# Variants of a minibinder against a DUF3168 domain-containing protein

Target, a DUF3168 domain-containing protein from Actinomycetes: MQAPADVEYLVREYLKPLAGVPVSSKMTNDKNFLVAFSLGGPEATLVSGRPRLVFDCYGEREALAIKLAQRVWGLVKGLDGLFLDGVQFYEVEANLPVNLPHPDKPTLFRYQFNAAIHVHHAVIA

Starting binder: SIDGVYVSEKLMKKLIDFVEENFNYEIWYKVVDEENGLVAVIYKSKTEKKYIYAIFEKDGDLYIFSVFIQPGFDEGLSEEEIKILKKYIKEN

In silico complex, binder last:
């Protein structure tokens, strides 16, 4: 039995080469970037369950934030069927991105979506 | 924080108002996306530069409720406020 994997970390690493912008778990000083982090709750703490993640897509212009959000949404949906570092990914339930401004970043546009990502650790017998 | 608690639609509506009515916060931004079963509320502290997020995600007839701090901020609802909120949820 493998130790629980950090699904949040795996998802960010998957997105880093594909998103076209910096990807992190915390705010940065960039103008076009993605912040991805876990929502709390029992499912977020269960490595073999259905962790829930938030994707904050920032852009210096609204069109850029929308485009980033749509790209990231598609990439996250594309996790279905992948096997990353010992974790099998299954269906992803993600809402469409919505405009959700960041109150401390008045010059940036933010589009946010959430995803519940079904995962299972593969046990290699 | 509140980490993914199931609430009814009726309780969700009460919770949105409860935070504004009982804590030192006001609604700064609210989005209701009925098609996707999402309600998100950003509250702003009335006296400090602090924000919290409340998210409700529909799952069947219920909503999964979470309250979290925007990444990059260290402060949100106090331990006492979280306890009050959890008690309110349990009682309703």
């Amino acid at each position: 039995m493998q130790a629980p994997a950090d699904v949040e970390y795996l998802v960010r690493e998957y997105l880093k080469p594909l998103a076209g912008v910096p990807v992190s778990s915390k705010m940065t000083n960039d103008k076009n970037f993605l912040v991805a982090f876990s929502l709390g709750g029992p499912e977020a703490t269960l490595v073999s369950g259905r962790p829930r993640l938030v994707f904050d897509c920032y852009g210096e212009r609204e069109a850029l934030a929308i485009k980033l959000a749509q790209r990231v949404w598609g990439l996250v949906k594309g996790l279905d069927g992948l096997f990353l570092d010992g974790v099998q990914f299954y269906e992803v339930e993600a809402n469409l991105p919505v405009n959700l401004p960041h109150p401390d970043k008045p010059t940036l546009f933010r589009y946010q979506f959430n995803a519940a990502i079904h995962v299972h650790h593969a046990v290699i017998a | 924080s509140i980490d993914g608690v199931y609430v009814s639609e009726k309780l969700m509506k009460k919770l949105i108002d409860f935070v504004e009515e009982n804590f030192n916060y006001e609604i700064w931004y609210k989005v209701v996306d009925e098609e996707n079963g999402l309600v998100a509320v950003i509250y702003k502290s009335k006296t400090e530069k602090k924000y919290i997020y409340a998210i409700f995600e529909k799952d069947g007839d219920l909503y999964i409720f979470s309250v979290f701090i925007q990444p990059g901020f260290d402060e949100g609802l106090s331990e006492e406020e979280i306890k009050i909120l959890k008690k309110y949820i349990k009682e309703n």

All structures and binding outcomes here were computed, not measured.

## Y29I/K49T/F68D

Binder Tyr29 lay against target Leu100 and Pro101 and hydrogen-bonded to the Asn99 backbone. Lys49 grazed target Asp104, and Phe68 rested on target Phe37 and Leu39. The predicted effect of Y29I/K49T/F68D was much weaker binding than the starting design, which remained the parent. The mutant could not be placed reliably. Removing two aromatic rings from nonpolar surfaces probably hurt, though the swaps were not separated.

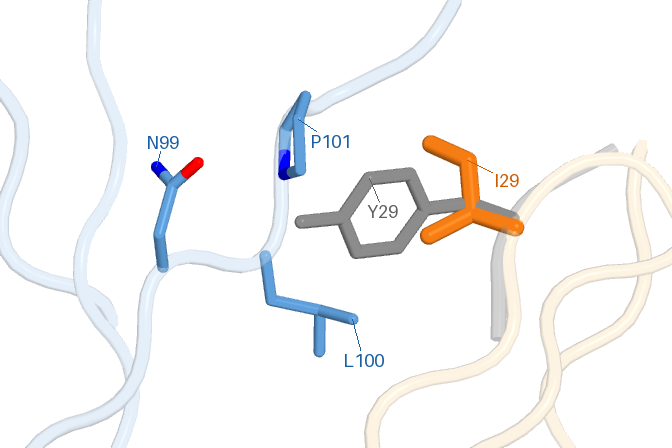
Y29I overlaid on the parent's pose, with the old side chain gray, the new one orange, and target Asn99, Leu100 and Pro101 blue. These views use one predicted model apiece and draw its polar contacts as dashes; the description keeps to bonds found in a majority of the models.

## D3Y

Asp3, in the binder's first strand, sat against target Gly40 and Gly41. Scoring D3Y suggested essentially unchanged binding, and the parent was kept. Tyr3 touched target Leu39 and Gly40 and hydrogen-bonded to the Leu39 backbone, while binder Tyr29 lost its bond to target Asn99. Gain and loss may have cancelled.

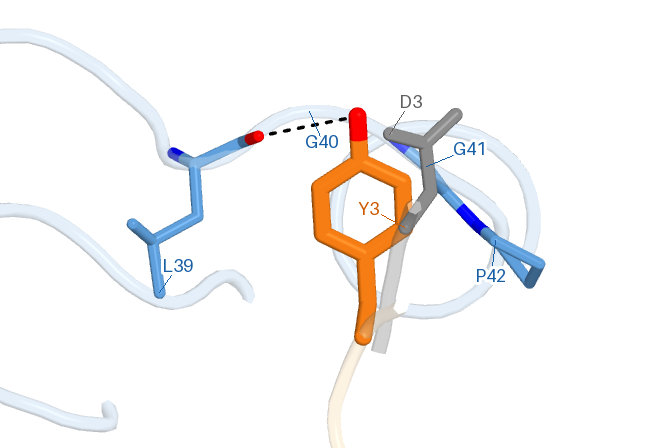
D3Y beside target Leu39, Gly40, Gly41 and Pro42.

## Y29N/N36Y/I64D

Binder Tyr29 met the target loop from Asn99 to Pro101, Asn36 touched target Asn95, and Ile64 just reached target Arg52. With Y29N/N36Y/I64D on the binder, predicted binding was down against the parent. No dependable pose emerged. Asparagine at 29 plausibly covered too little of the nonpolar loop, but the other swaps could also have contributed.

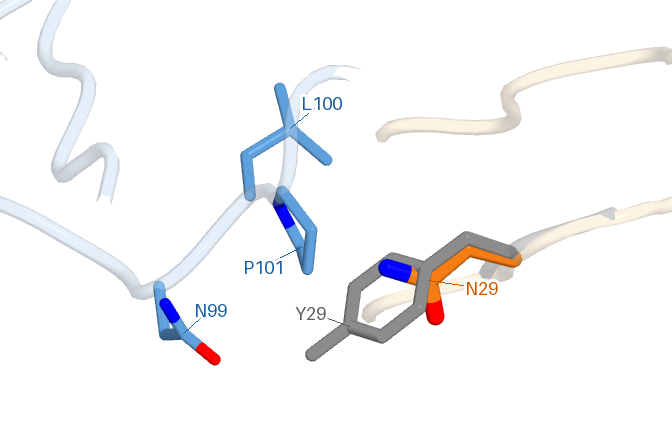
Y29N overlaid on the parent's pose, near target Asn99, Leu100 and Pro101.

## L38A

Leu38, in the binder's third strand, made only light contact with target Asn95, Val98 and Asn114. Relative to the parent, L38A made a poorer predicted binder. Its placement was uncertain, and such faint contacts hardly explained the drop. The leucine may have filled space or supported its neighbours in a way alanine could not.

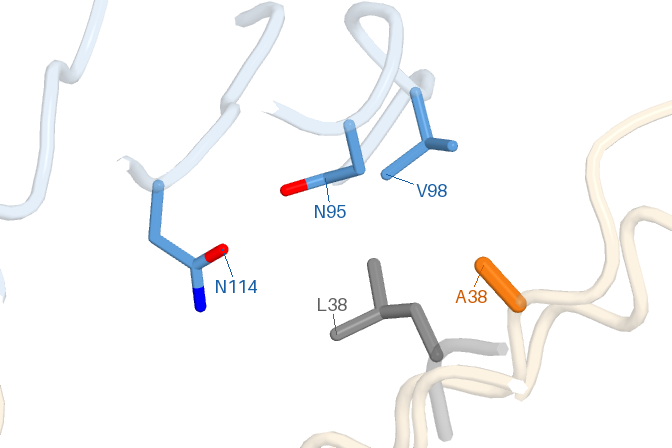
L38A near target Asn95, Val98 and Asn114.

## Y51F/E57K

In the binder's fourth strand, Tyr51 leaned on target Pro103 and Asp104, and Glu57 formed a salt bridge with target Arg52. When Y51F/E57K was introduced, modelled binding became much looser. There was no trustworthy pose to inspect. Lysine would turn attraction to the arginine into repulsion, although the missing tyrosine hydroxyl may also have mattered.

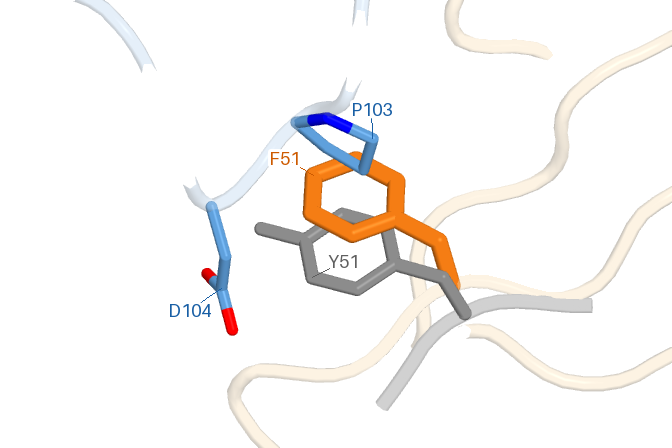
Y51F overlaid on the parent's pose, beside target Pro103 and Asp104.

## I42M

Ile42, in the binder's third strand, nestled against target Leu100 and Pro103. Introducing I42M gave a predicted decline in binding. The complex could not be modelled with confidence. Branched isoleucine suits a strand, and the longer, more flexible methionine probably fitted this spot less well.

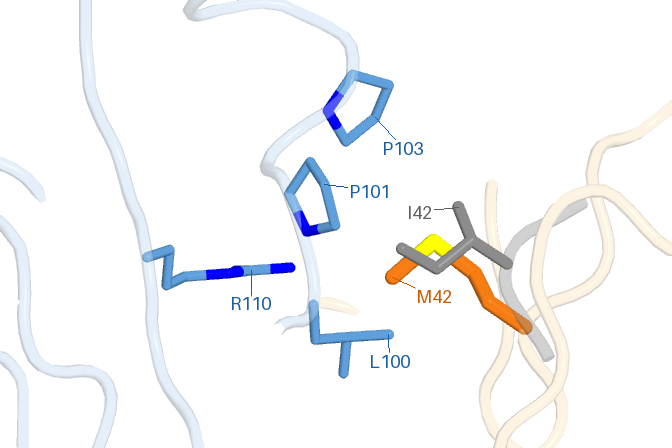
I42M near target Leu100, Pro101, Pro103 and Arg110.

## N36Q

Asn36, in a binder loop, touched target Asn95. The computed effect of N36Q was stronger binding, and this mutant became the parent. Gln36 contacted target Asn95 and Leu96 and hydrogen-bonded to the Leu96 backbone, so one extra methylene apparently brought the amide within reach. Elsewhere, binder Tyr53 switched its hydrogen bond from target Arg110 to Gln112.

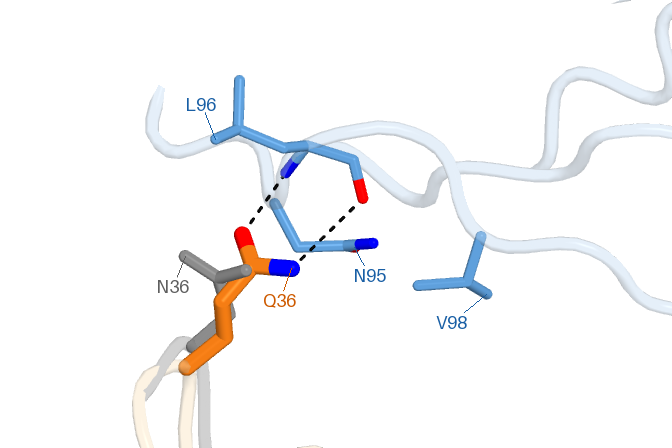
N36Q beside target Asn95, Leu96 and Val98.

## D3S/E57Q/P71F

Binder Asp3 brushed target Leu39 and Gly41, Glu57 paired with target Arg52, and Pro71 sat on target Val35 and Phe37. Scoring D3S/E57Q/P71F suggested much better binding, and all three swaps were carried forward.

Ser3 stayed in light contact. Gln57 gave up the salt bridge but lay against target Arg52 and hydrogen-bonded to Asn95 and Asn114. Phe71 reached from its loop to target Met27, His102 and Arg110. The larger ring and the new amide bonds were both plausible contributors, and neither was tested alone.

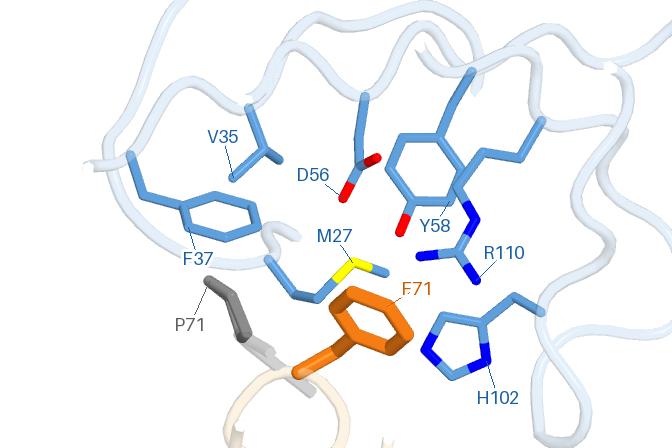
P71F among target Met27, Val35, Phe37, His102 and Arg110.

## W28M

Trp28, in the binder's second strand, covered target Pro101 and Pro103. Relative to the parent, W28M was predicted to make a far poorer binder. No convincing pose was found. Proline rings stack well on aromatic faces, and methionine presumably could not replace the broad, flat indole.

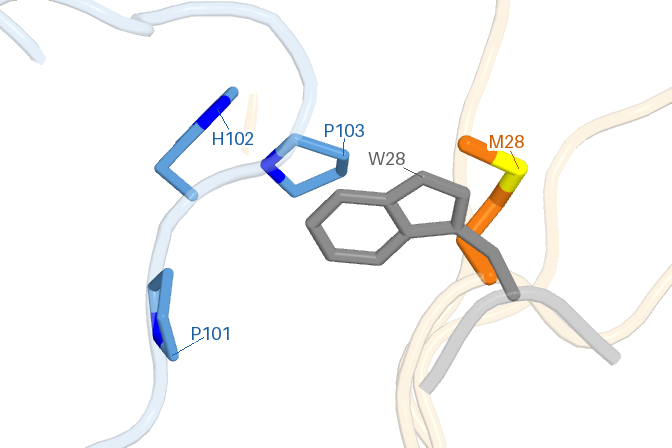
W28M beside target Pro101, His102 and Pro103.

## Y53Q/Q70E

Binder Tyr53 touched target Leu100 and hydrogen-bonded to Gln112, while binder Gln70 rested on target Pro103. With Y53Q/Q70E introduced, the prediction showed tighter binding, and the mutant became the parent.

Gln53 kept the bond to target Gln112. Glu70 contacted target His102 and Pro103 and formed a salt bridge with Arg110, though it also sat near the negative charge of target Asp56. The attraction may have outweighed that repulsion, but the gain belonged to the pair of swaps.

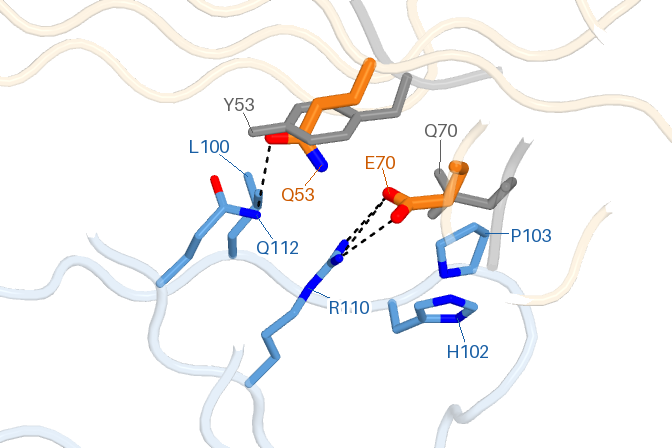
Q70E and Y53Q with target Leu100, His102, Pro103, Arg110 and Gln112.

## Y29S/Q36N/K49I

Binder Tyr29 lay on target Leu100 and Pro101, Gln36 bonded to the target Leu96 backbone, and Lys49 now formed a salt bridge with target Asp104. Introducing Y29S/Q36N/K49I gave a steep decline in predicted binding. Ser29 scarcely reached target Leu100, Asn36 touched target Leu96 without the hydrogen bond, and Ile49 had no lasting contact. Each swap removed an interaction, so the cost was probably shared.

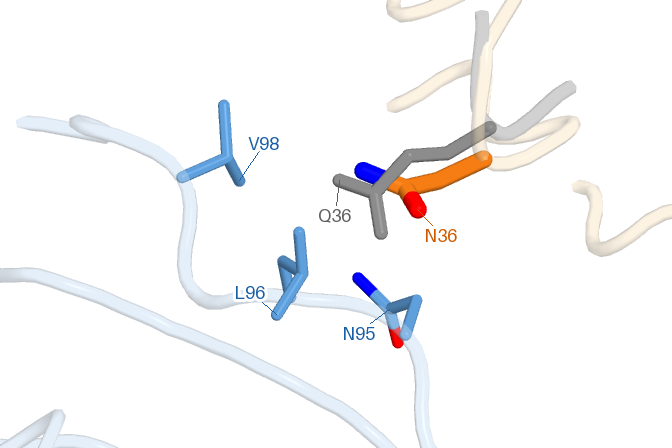
Q36N beside target Asn95, Leu96 and Val98.

## Q53Y/F68I/F73L

Binder Gln53 bonded to target Gln112, Phe68 touched target Leu39, and Phe73 lay on target Pro103 and Asp104. The expected effect of Q53Y/F68I/F73L was weaker binding than the parent. Tyr53 kept the bond and regained target Leu100, Ile68 met target Phe37 instead of Leu39, and Leu73 made no consistent contact. Replacing two rings with smaller side chains may have cost more than the tyrosine returned.

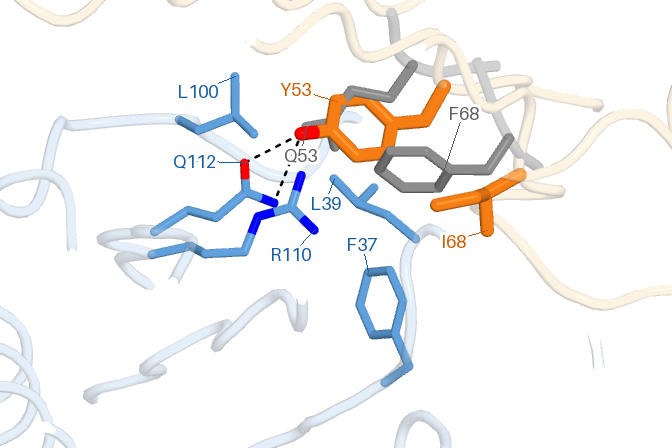
Q53Y and F68I with target Phe37, Leu39, Leu100 and Gln112.

## Q53H

Binder Gln53 held a hydrogen bond to Gln112 on a target strand. Scoring Q53H suggested poorer binding than the parent. His53 touched target Leu100 but made no such bond, and binder Phe68 lost contact with target Leu39. Glutamine and tyrosine had both reached Gln112, so the shorter, rigid histidine probably could not position its polar atoms suitably.

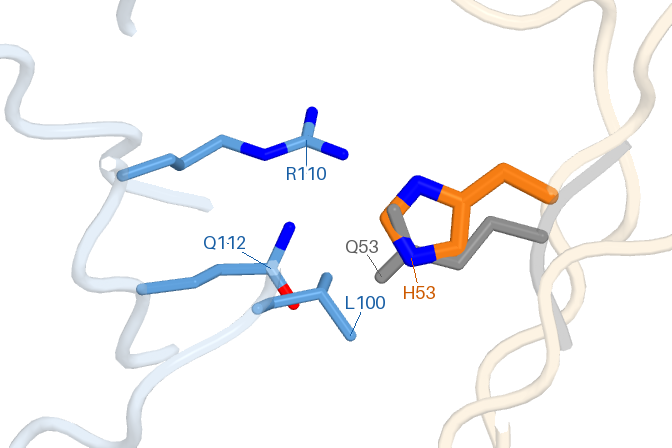
Q53H near target Leu100, Arg110 and Gln112.

## S3N/Q36L

Both binder residues hydrogen-bonded to the target backbone, Ser3 at Leu39 and Gln36 at Leu96. With S3N/Q36L on the binder, modelled binding was sharply down against the parent. Asn3 and Leu36 still touched those leucines, but both bonds were gone. A leucine side chain cannot hydrogen-bond, and the earlier N36Q result suggested that this mattered, although Asn3 may have added to the loss.

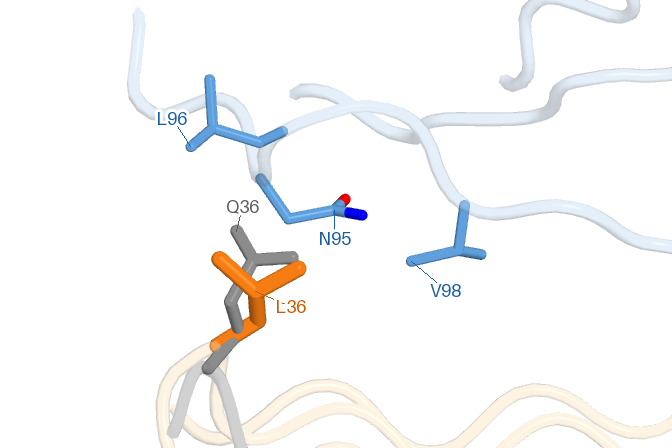
Q36L beside target Asn95, Leu96 and Val98.

## S3D

Binder Ser3 bonded to the backbone of target Leu39. Relative to the parent, S3D made a better predicted binder, and it was carried forward. Asp3 lay against target Leu39 and Gly40 and formed a salt bridge with Arg52, which also regained a hydrogen bond from binder Ser66.

This swap restored the starting residue in a new setting. Binder Glu57 had originally paired with the arginine, and its replacement by glutamine may have left that charge available to Asp3.

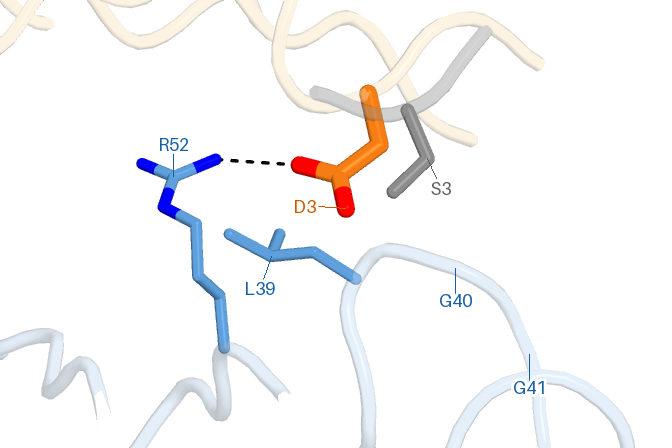
S3D with target Leu39, Gly40, Gly41 and Arg52.

## I42M/Q57N

Binder Ile42 rested on target Leu100, and Gln57 now only skimmed target Asn95 and Asn114. When I42M/Q57N went in, computed binding became much looser. Met42 moved to target Pro103 and Asn57 hydrogen-bonded to target Asn114, while binder Asp3 and Ser66 lost their links to target Arg52. Those losses may have compounded the cost of methionine, which had already fared poorly alone.

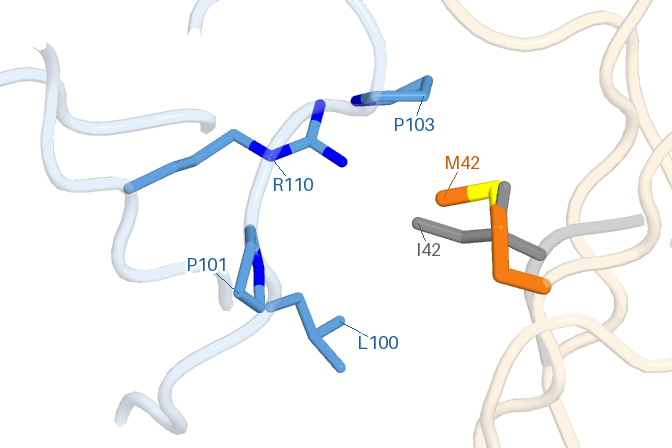
I42M with target Leu100, Pro101, Pro103 and Arg110.

## Y51T

Binder Tyr51 leaned on target Pro103. Introducing Y51T gave a decline in expected binding. Thr51 hardly reached the proline, and binder Asp3 lost its salt bridge to target Arg52. Threonine suits a strand but was probably too short to stand in for the ring.

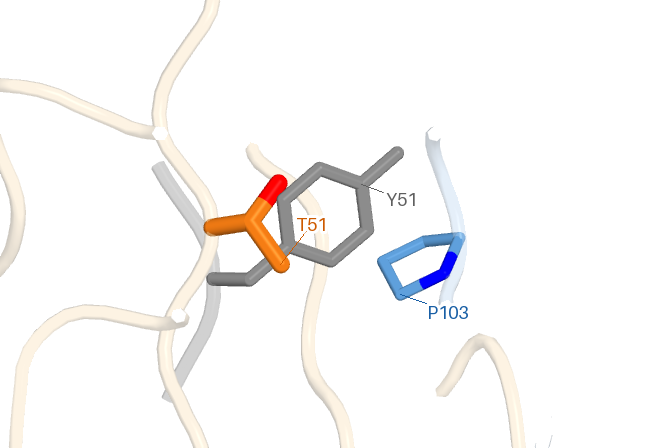
Y51T beside target Pro103.

## Y29V/F68W/F73R

Binder Tyr29 covered target Leu100 and Pro101, Phe68 met target Phe37 and Leu39, and Phe73 lay along target His102 to Asp104. The predicted effect of Y29V/F68W/F73R was much weaker binding, so the parent stayed.

Val29 only grazed target Leu100, and Arg73 found no stable partner. Trp68 added target Val54, but the binder shifted and lost its polar links to target Arg52. Losing two rings from the loop contact probably hurt, and tryptophan's bulk may have contributed to the shift.

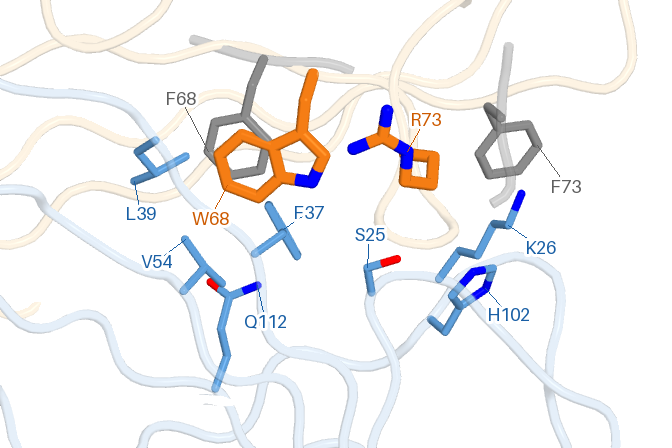
F68W and F73R with target Phe37, Leu39, Val54 and His102.

## The final design and what the target wants

The best design was the S3D mutant, which differed from the start by N36Q/Y53Q/E57Q/Q70E/P71F. It was predicted to bind far better than the start, with a confidently modelled interface.

Final binder: SIDGVYVSEKLMKKLIDFVEENFNYEIWYKVVDEEQGLVAVIYKSKTEKKYIQAIFQKDGDLYIFSVFIEFGFDEGLSEEEIKILKKYIKEN

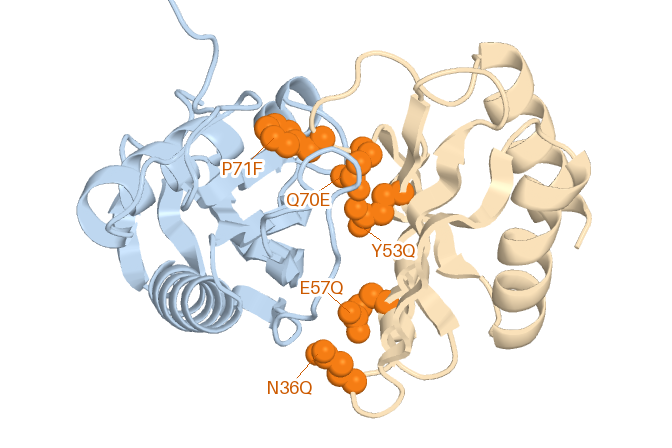
The final complex, with the target pale blue, the binder pale orange and side chains that differ from the start as orange spheres.

The predictions favored aromatic and branched nonpolar cover over the target loop from Leu100 to Asp104. Single swaps supported binder Trp28, Ile42 and Tyr51 there, and Leu38 beside target Val98. Combined swaps pointed to binder Tyr29 and Phe73 on the same loop, Phe68 on target Phe37 and Leu39, and Phe71 near target Met27 and Val35.

Around these contacts, they favored polar side chains of suitable reach and charge: glutamine at 36 for the target Leu96 backbone, glutamine at 53 for target Gln112, and aspartate at 3 for target Arg52. Binder Gln57 and the salt bridges from Glu70 to target Arg110 and Lys49 to target Asp104 were also in the best design, though never tested alone.

They disfavored shrinking the rings on the proline-rich loop, trimming Leu38, methionine at 42, and losing the hydrogen bonds at 36 or 53. Less certainly, they also disfavored a positive charge facing target Arg52 and a charged residue in place of binder Phe68 or Phe73.